Designing a minibinder for a DUF4303 domain-containing protein

Target sequence: MAFQDHLRTLATRAISSITAAEAADVYVISFFIDDERDDPRQPTLTIGYNTEAQFRRSVANASDEAEARWNYAFWLQNELTVIGDLTRDPDGAAARHRWISELGLWYDEPPDPEDWVTVVGPTAALIEATFNQACVRLALDLHDDGTIESTLGRPVPVVLHELEYYEGIARRTEAANPPGLAADFAAWVRTG

Starting binder sequence: MSTLKRRILRKLKRAAREILRKGNYSEEDAEIFFDLLPEFLFVLEEEGDDESREDFRDIIEFLSGGHSVEDIVFFILRKYR

Predicted complex (target, then binder):
């Protein structure tokens, strides 16, 4: 099974599982990207969302309203699915391994940890870029095939984010959505 | 930010996120976070640049204020967005 098909199947199921009661209040879908155990060969996609009710509850904890709205720290922290997790999605992890291998990007661990950055760093960056682009394509596909709009009743931005915010987060998020939909998020990232 | 500082900060933020995700986090979840926090402070001190020294002071001052685990987690995630 191709990894990108696996991504789409699990992401469609995850978004479609959002209840009608929650759906009316959802203003953002979270595509959280992280490397399991700091291994660049093991990127995962965690899908979740945030609601206007949670935004309102969290304002007091944040520096301002924009932070409460857009910083994942103040969101629900829900995990509709964790795609590619070695334990929770072993089929996805196996498909990802095949996908990286077919691209010629799989590597073995260096024997000396202090050589890791110089030996594997460029290849790790290519894996990261490739996975990020797969997630951008996935978000666009979920907009285009009607999964998001049929579940939520309206277009809702998909925010592609990591543990930290930087210009690439703004650019990839803008690329993952219809024009203008992620503009407030991108502006917040860029003012920081 | 140095590679070591960024790596430890990422681990600290993952632990922080896990505490928030669970809501009713375990003693083990808290231990993971609070084991990483001194390690991060050590790295800030070793870096020695003005930003790292200021961050060290800010974190120490916040920890001295008697804040809850959740407050400390929010402080870290807010400070290092």
């Amino acid at each position: 099974m191709a990894f990108q098909d696996h991504l789409r199947t699990l992401a469609t199921r995850a978004i479609s599982s959002i209840t009608a009661a929650e759906a009316a209040d959802v203003y953002v879908i979270s595509f959280f990207i992280d490397d399991e155990r700091d291994d660049p060969r093991q990127p995962t996609l965690t899908i979740g969302y945030n609601t206007e009710a949670q935004f309102r509850r969290s304002v007091a904890n944040a520096s301002d309203e924009a932070e409460a709205r857009w910083n994942y720290a103040f969101w629900l922290q829900n995990e509709l699915t964790v795609i590619g997790d070695l334990t929770r999605d072993p089929d996805g992890a196996a498909a990802r391994h095949r996908w990286i291998s077919e691209l010629g990007l799989w590597y073995d661990e260096p024997p000396d940890p202090e050589d890791w950055v110089t030996v594997v760093g460029p290849t790790a960056a290519l894996i990261e870029a490739t996975f990020n682009q797969a997630c951008v394509r996935l978000a666009l596909d979920l907009h285009d095939d009607g999964t998001i709009e049929s579940t939520l009743g309206r277009p809702v931005p998909v925010v592609l984010h990591e543990l930290e915010y930087y210009e690439g987060i703004a650019r990839r998020t803008e690329a993952a959505n219809p024009p203008g939909l992620a503009a407030d998020f991108a502006a917040w990232v860029r003012t920081g | 930010m140095s590679t070591l500082k960024r790596r430890i900060l990422r681990k600290l933020k993952r632990a922080a996120r896990e505490i928030l995700r669970k809501g009713n986090y375990s003693e083990e979840d808290a231990e993971i976070f609070f084991d990483l926090l001194p390690e991060f402070l050590f790295v800030l001190e070793e870096e020695g640049d003005d930003e790292s020294r200021e961050d060290f002071r800010d974190i120490i001052e916040f920890l001295s204020g008697g804040h809850s685990v959740e407050d400390i987690v929010f402080f870290i995630l807010r400070k290092y967005r």

All the structures described here, and every gain, loss or tie in binding, come from computation rather than measurement.

1. Which bin does the binder substitution Arg81Leu belong in: stronger binder, weaker binder, or no change? Prediction: a much weaker binder. Arg81, the binder's last residue, lies against target Trp188 and hydrogen bonds to the backbone of Trp188 and Val189, while its own backbone pairs with that of target Tyr165. With leucine, the model cannot place the binder reliably. Leucine's side chain donates no hydrogen bonds, so this end of the chain probably loses an anchor.

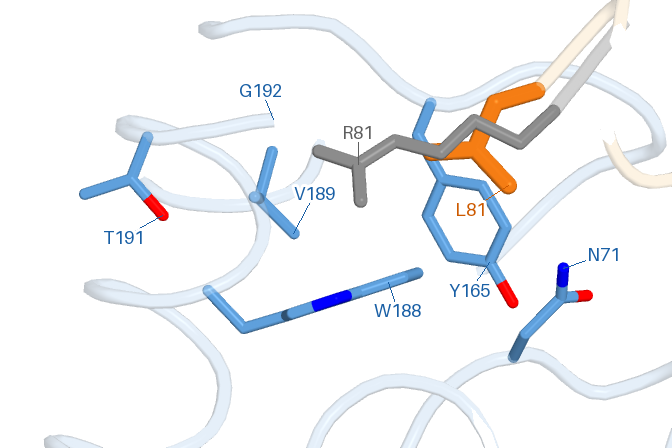
Arg81Leu near target Tyr165, Trp188 and Val189, with the old side chain in gray, the new one in orange and target residues in blue. Dashes in these pictures mark polar contacts in a single prediction; the discussion ignores those that don't recur across predictions.

2. Does a candidate with Arg6His and Arg21Met bind more or less tightly than the best design so far, which is still the starting sequence? Prediction: far less tightly, with no dependable bound structure. Both arginines sit in the binder's first helix. Arg6 forms a salt bridge with target Glu164, while Arg21 forms one with target Glu79 and also rests against Gln77. Histidine is mostly neutral and methionine is uncharged, so lost charge pairing is a likely cause, though the two effects cannot be separated.

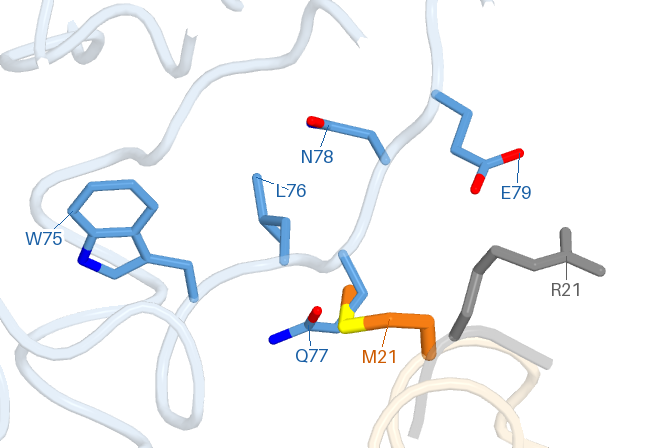
Arg21Met, laid onto the earlier design's pose, near target Gln77 and Glu79.

3. What do Leu77Glu and Arg78Phe together do to target engagement? Prediction: probably much weaker engagement. In the binder's fourth helix, Leu77 touches target Ala73, and Arg78 hydrogen bonds to the backbone of target Asn61 while lying along Ala62, Glu67 and Phe74. The candidate finds no convincing position on the target. Glutamate brings a negative charge toward an already acidic surface, and phenylalanine cannot supply the hydrogen bond. Either change, or both, could be responsible.

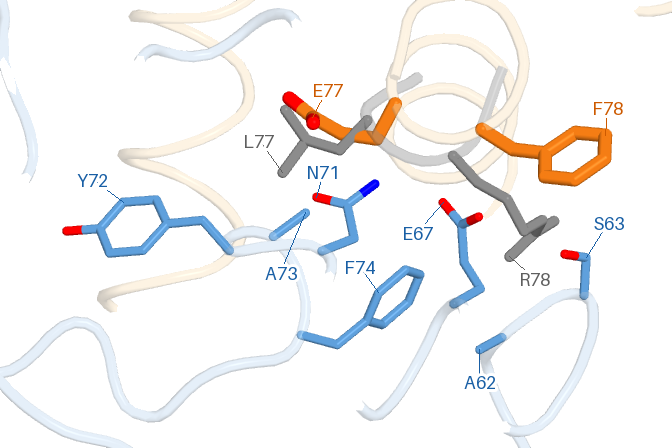
Leu77Glu and Arg78Phe near target Ala62, Glu67, Ala73 and Phe74.

4. Does Leu20Pro make the binder less sticky toward the target? Prediction: yes, far less sticky. Leu20, in the first helix, nestles against target Ala73 and Gln77, and with proline the binder's placement becomes uncertain. Proline has less reach than leucine and lacks the backbone NH that continues a helix's hydrogen bonding. It may therefore both weaken this contact and distort the helix that carries it.

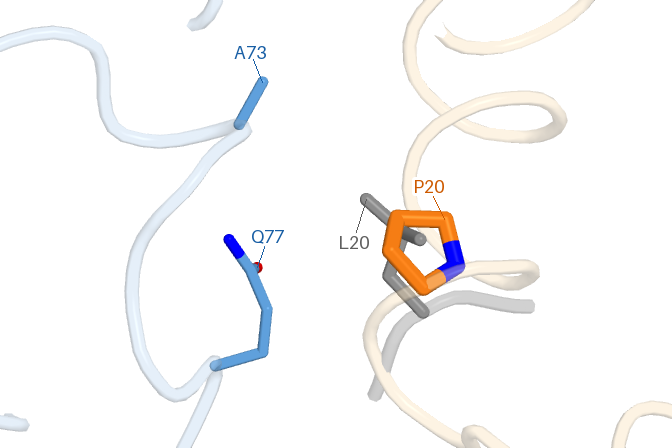
Leu20Pro beside target Ala73 and Gln77.

5. Would you sort Arg14Phe with Arg78His as a stronger binder, a weaker one, or no change? Prediction: a much weaker binder, for which no credible complex emerges. Arg14, in the first helix, makes salt bridges with target Asp34 and Asp38 and leans on Leu163. Phenylalanine might suit the leucine, but it offers no charge to the aspartates. Histidine is shorter than Arg78 and may not reach the backbone of target Asn61. The loss cannot be assigned to one position.

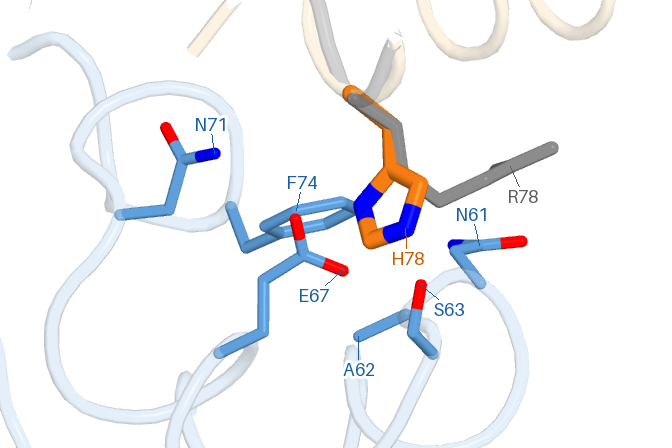
Arg78His, laid onto the earlier design's pose, near target Asn61, Ala62, Glu67 and Phe74.

6. With Arg78Gln and Arg81Gly, is the target held more or less firmly than by the best design so far? Prediction: far less firmly. These arginines tie the binder's tail to the target backbone, Arg78 at Asn61 and Arg81 at Trp188 and Val189. Without them, the model settles on no clear arrangement. Glutamine can donate hydrogen bonds but is shorter and neutral, and glycine has no side chain. Since replacing Arg81 alone is already costly, this candidate says little about glutamine itself.

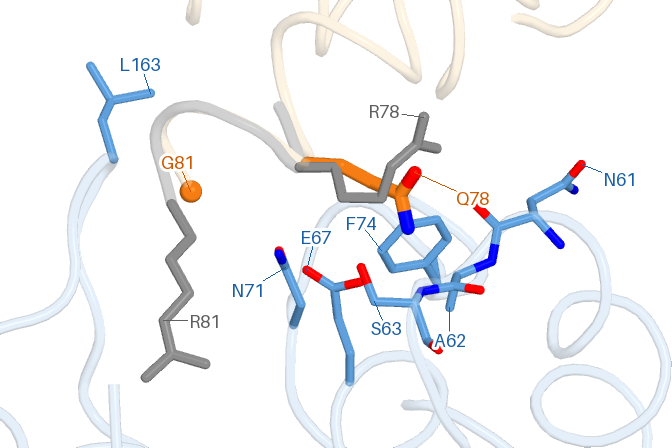
Arg78Gln and Arg81Gly, laid onto the earlier design's pose, with target Asn61, Ala62, Glu67 and Phe74.

7. How does target engagement respond to Arg7His and Leu20Tyr? Prediction: it probably weakens sharply, leaving the binding mode unresolved. Arg7, in the first helix, only grazes target Asp38, whereas Leu20 fits against target Ala73 and Gln77. Tyrosine may be too bulky there, which, together with the proline result, would suggest a site suited to leucine's size and shape. The loss of Arg7's charge could also contribute.

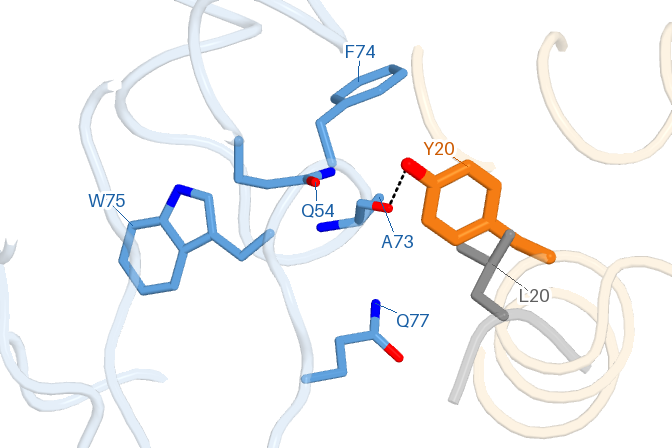
Leu20Tyr near target Ala73, Phe74 and Gln77.

8. Is the binder less sticky once it carries Phe74Asn? Prediction: yes, much less sticky. The binder's Phe74, in the fourth helix, packs against target Asn61 and the target's own Phe74. The asparagine candidate cannot be docked with any certainty. A small polar amide covers much less nonpolar surface than a phenyl ring, so the likely loss is the hydrophobic contact between the two phenylalanines.

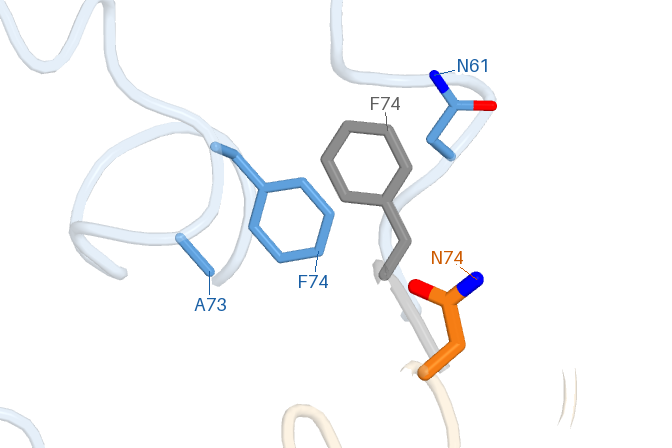
Binder Phe74Asn beside target Asn61, Ala73 and Phe74.

9. Where does Ile72Val with Leu77His fall: stronger binder, weaker binder, or no change? Prediction: a stronger binder. Both positions are in the fourth helix. Binder residue 72 makes no lasting contact with the target as either isoleucine or valine. At binder position 77, leucine touches only target Ala73, while histidine touches both Ala73 and Tyr72. A flat, largely neutral ring beside the tyrosine is a plausible source of the gain, although valine could help through the binder's own packing. Both substitutions are carried forward in the new best design so far.

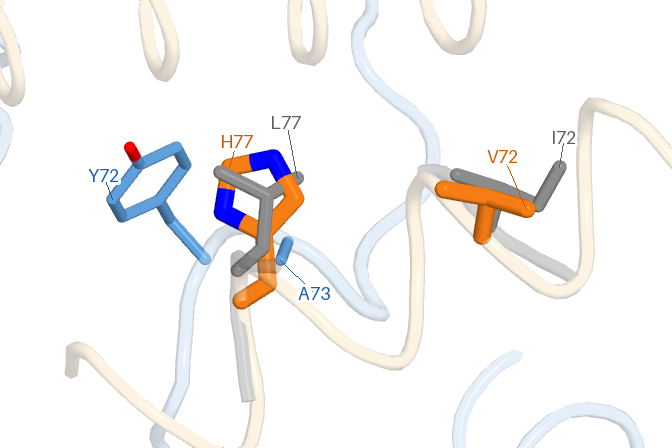
Binder Leu77His and Ile72Val, with target Tyr72 and Ala73.

10. Does Arg17Lys bind more or less tightly than this updated design? Prediction: more tightly. Arg17, in the first helix, lies against target Phe32 and Tyr72 and forms a salt bridge with Glu79. Lysine keeps both aromatic contacts but trades the salt bridge for a hydrogen bond to target Gln77. Its slimmer tip may fit this spot better while preserving the positive charge, so a salt bridge is not automatically the better contact. Lys17 joins Val72 and His77 in the best design so far.

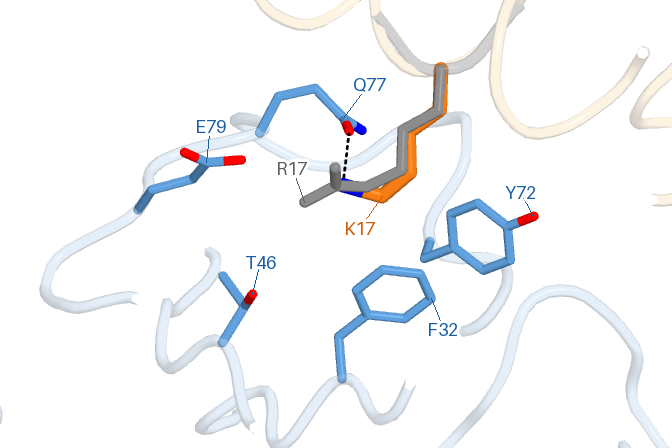
Arg17Lys among target Phe32, Tyr72, Gln77 and Glu79.

11. What consequence does Ile60Leu have for target engagement? Prediction: probably no change. Position 60 lies in the binder's third helix, and neither side chain is in regular contact with the target. Exchanging one hydrophobic isomer for another away from the interface presumably disturbs little. The best design so far keeps Ile60.

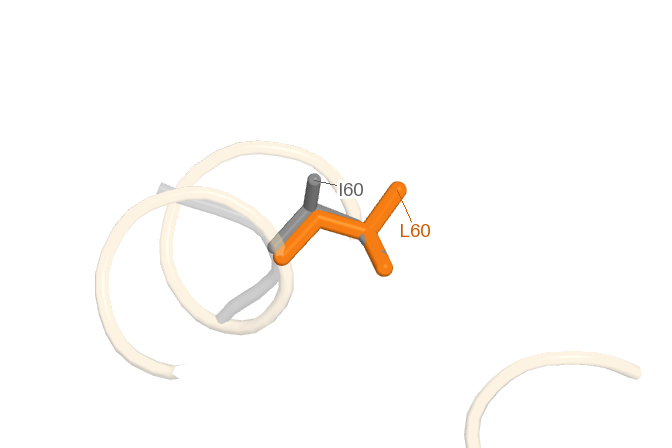
Ile60Leu, with no target residue close enough to be drawn.

12. Do Ser64Gly and Ser68Pro leave the binder less sticky? Prediction: yes, far less sticky, with no trustworthy placement on the target. Neither Ser64, in the third helix, nor Ser68, in the following loop, touches the target consistently, so the contacts do not explain the result. Glycine loosens a backbone and proline restricts it, and either might disturb how the fourth helix is presented. Both serines stay.

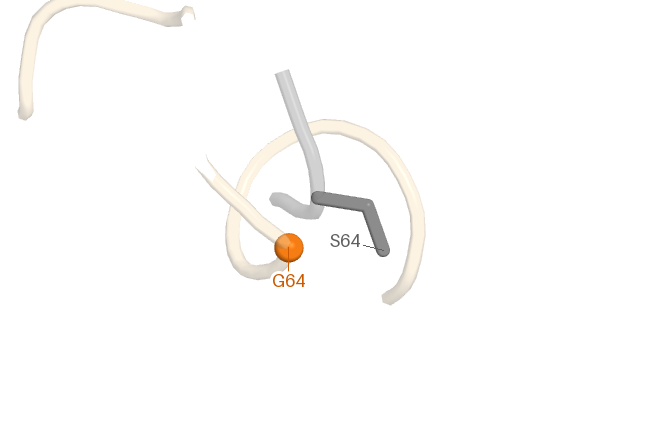
Ser64Gly, laid onto the earlier design's pose, with no target residue close enough to be drawn.

13. Is Lys13Leu a stronger binder, a weaker binder, or neither? Prediction: a much weaker binder. Lys13, in the first helix, runs along target Leu163 and hydrogen bonds to its backbone. With leucine, the model loses its confidence in the complex. Although two leucines might seem natural partners, the new side chain has no amino group, which suggests that the hydrogen bond or the positive charge matters here.

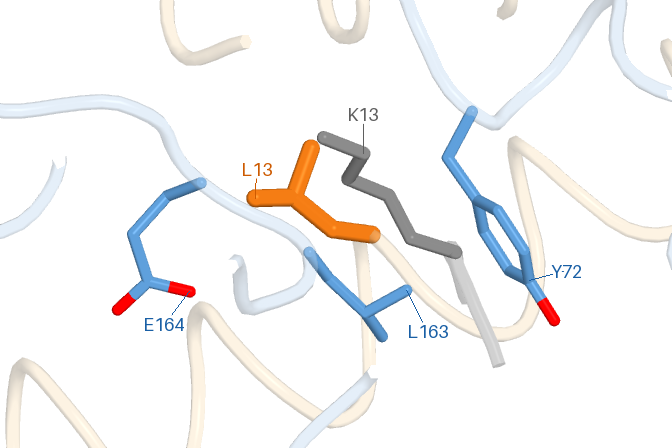
Lys13Leu near target Tyr72, Leu163 and Glu164.

14. With Glu54Arg and Tyr80Phe, does the candidate grip the target more or less tightly than the best design so far? Prediction: about equally tightly. Position 54, in the third helix, and position 80, in the tail, have no persistent target contacts before or after. Elsewhere, binder Arg78 picks up a contact with target Glu67, without a clear benefit. Positive charge added away from the interface appears to do little, at least in this pairing, and neither substitution is kept.

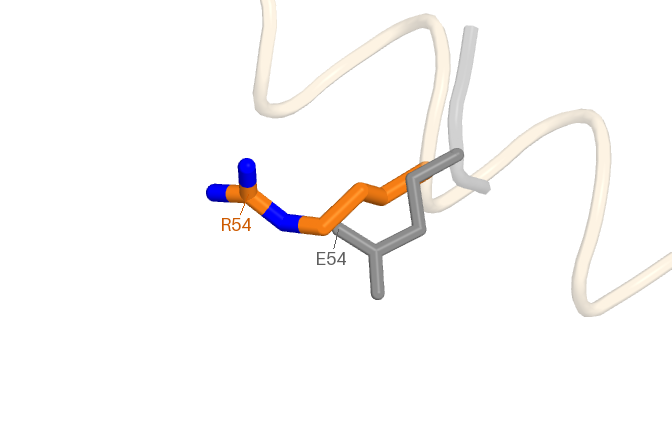
Glu54Arg, with no target residue close enough to be drawn.

15. What would you expect Leu44Met to do to target engagement? Prediction: probably nothing appreciable. Residue 44 belongs to the binder's second helix and stays clear of steady contact with the target in both forms. Methionine is hydrophobic and close to leucine in size, so the fold likely accommodates it. The best design so far retains Leu44.

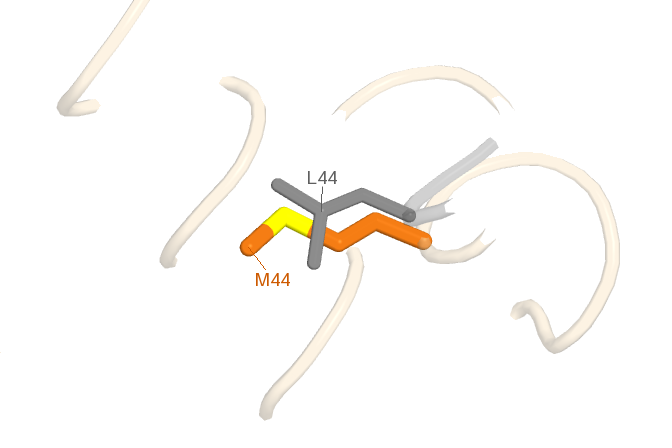
Leu44Met, with no target residue close enough to be drawn.

16. Does the binder lose stickiness with Lys13Phe? Prediction: yes, a great deal, and its position on the target is left in doubt. Phenylalanine offers a broad nonpolar face to target Leu163 but cannot reproduce lysine's hydrogen bond to that residue's backbone. Two differently shaped hydrophobic replacements give the same outcome, which strengthens the inference that position 13 needs a charged, hydrogen-bonding tip. Lys13 stays.

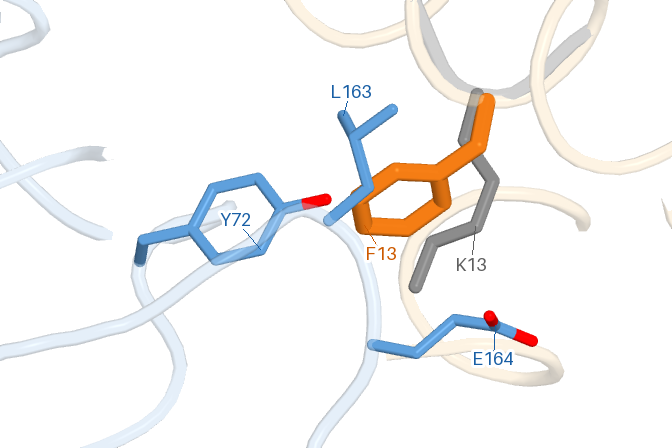
Lys13Phe, laid onto the earlier design's pose, near target Tyr72, Leu163 and Glu164.

The best design overall carries Arg17Lys, Ile72Val and Leu77His. It has a confidently modelled interface and is predicted to bind far better than the starting design.

Final binder sequence: MSTLKRRILRKLKRAAKEILRKGNYSEEDAEIFFDLLPEFLFVLEEEGDDESREDFRDIIEFLSGGHSVEDVVFFIHRKYR

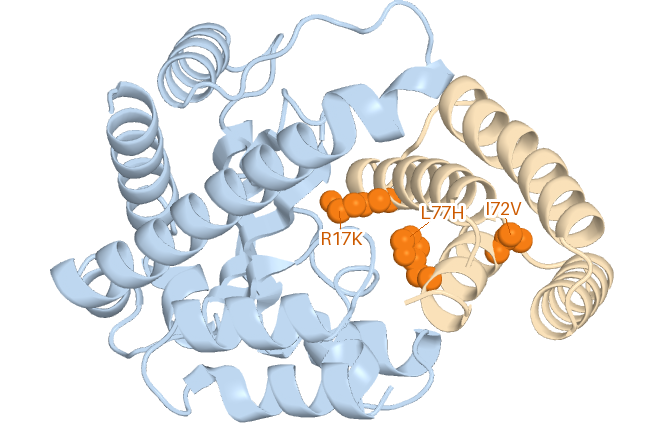
The final complex, with the target in pale blue, the binder in pale orange and the side chains that differ from the start as orange spheres.

For this target, the predictions favor a binder whose first helix presents long, positively charged side chains. Arg6 pairs with target Glu164, Arg14 with Asp34 and Asp38, and Arg21 with Glu79, although these arginines are only tested in paired substitutions. Arg10 and Lys13 rest on target Leu163, with Lys13 also bonding to its backbone. At binder position 17, against target Phe32 and Tyr72, lysine is preferred to arginine.

The predictions also favor well-fitted packing around target residues 72 to 74: binder Leu20 on Ala73 and Gln77, binder Phe74 on the target's Phe74, and binder His77, tested only alongside Val72, on Tyr72 and Ala73. At the binder's tail, they favor arginines that donate hydrogen bonds to the target backbone, Arg78 to Asn61 and Arg81 to Trp188 and Val189.

The changes to avoid, on these predictions, are hydrophobic replacements for Lys13 or Arg81, a small polar residue at binder position 74, and proline at position 20. Paired substitutions also counsel caution over removing the other interface arginines, placing tyrosine at 20 or glutamate at 77, and putting glycine at 64 with proline at 68. Conservative swaps away from the interface, as at binder positions 44 and 60, appear tolerated but bring no predicted gain.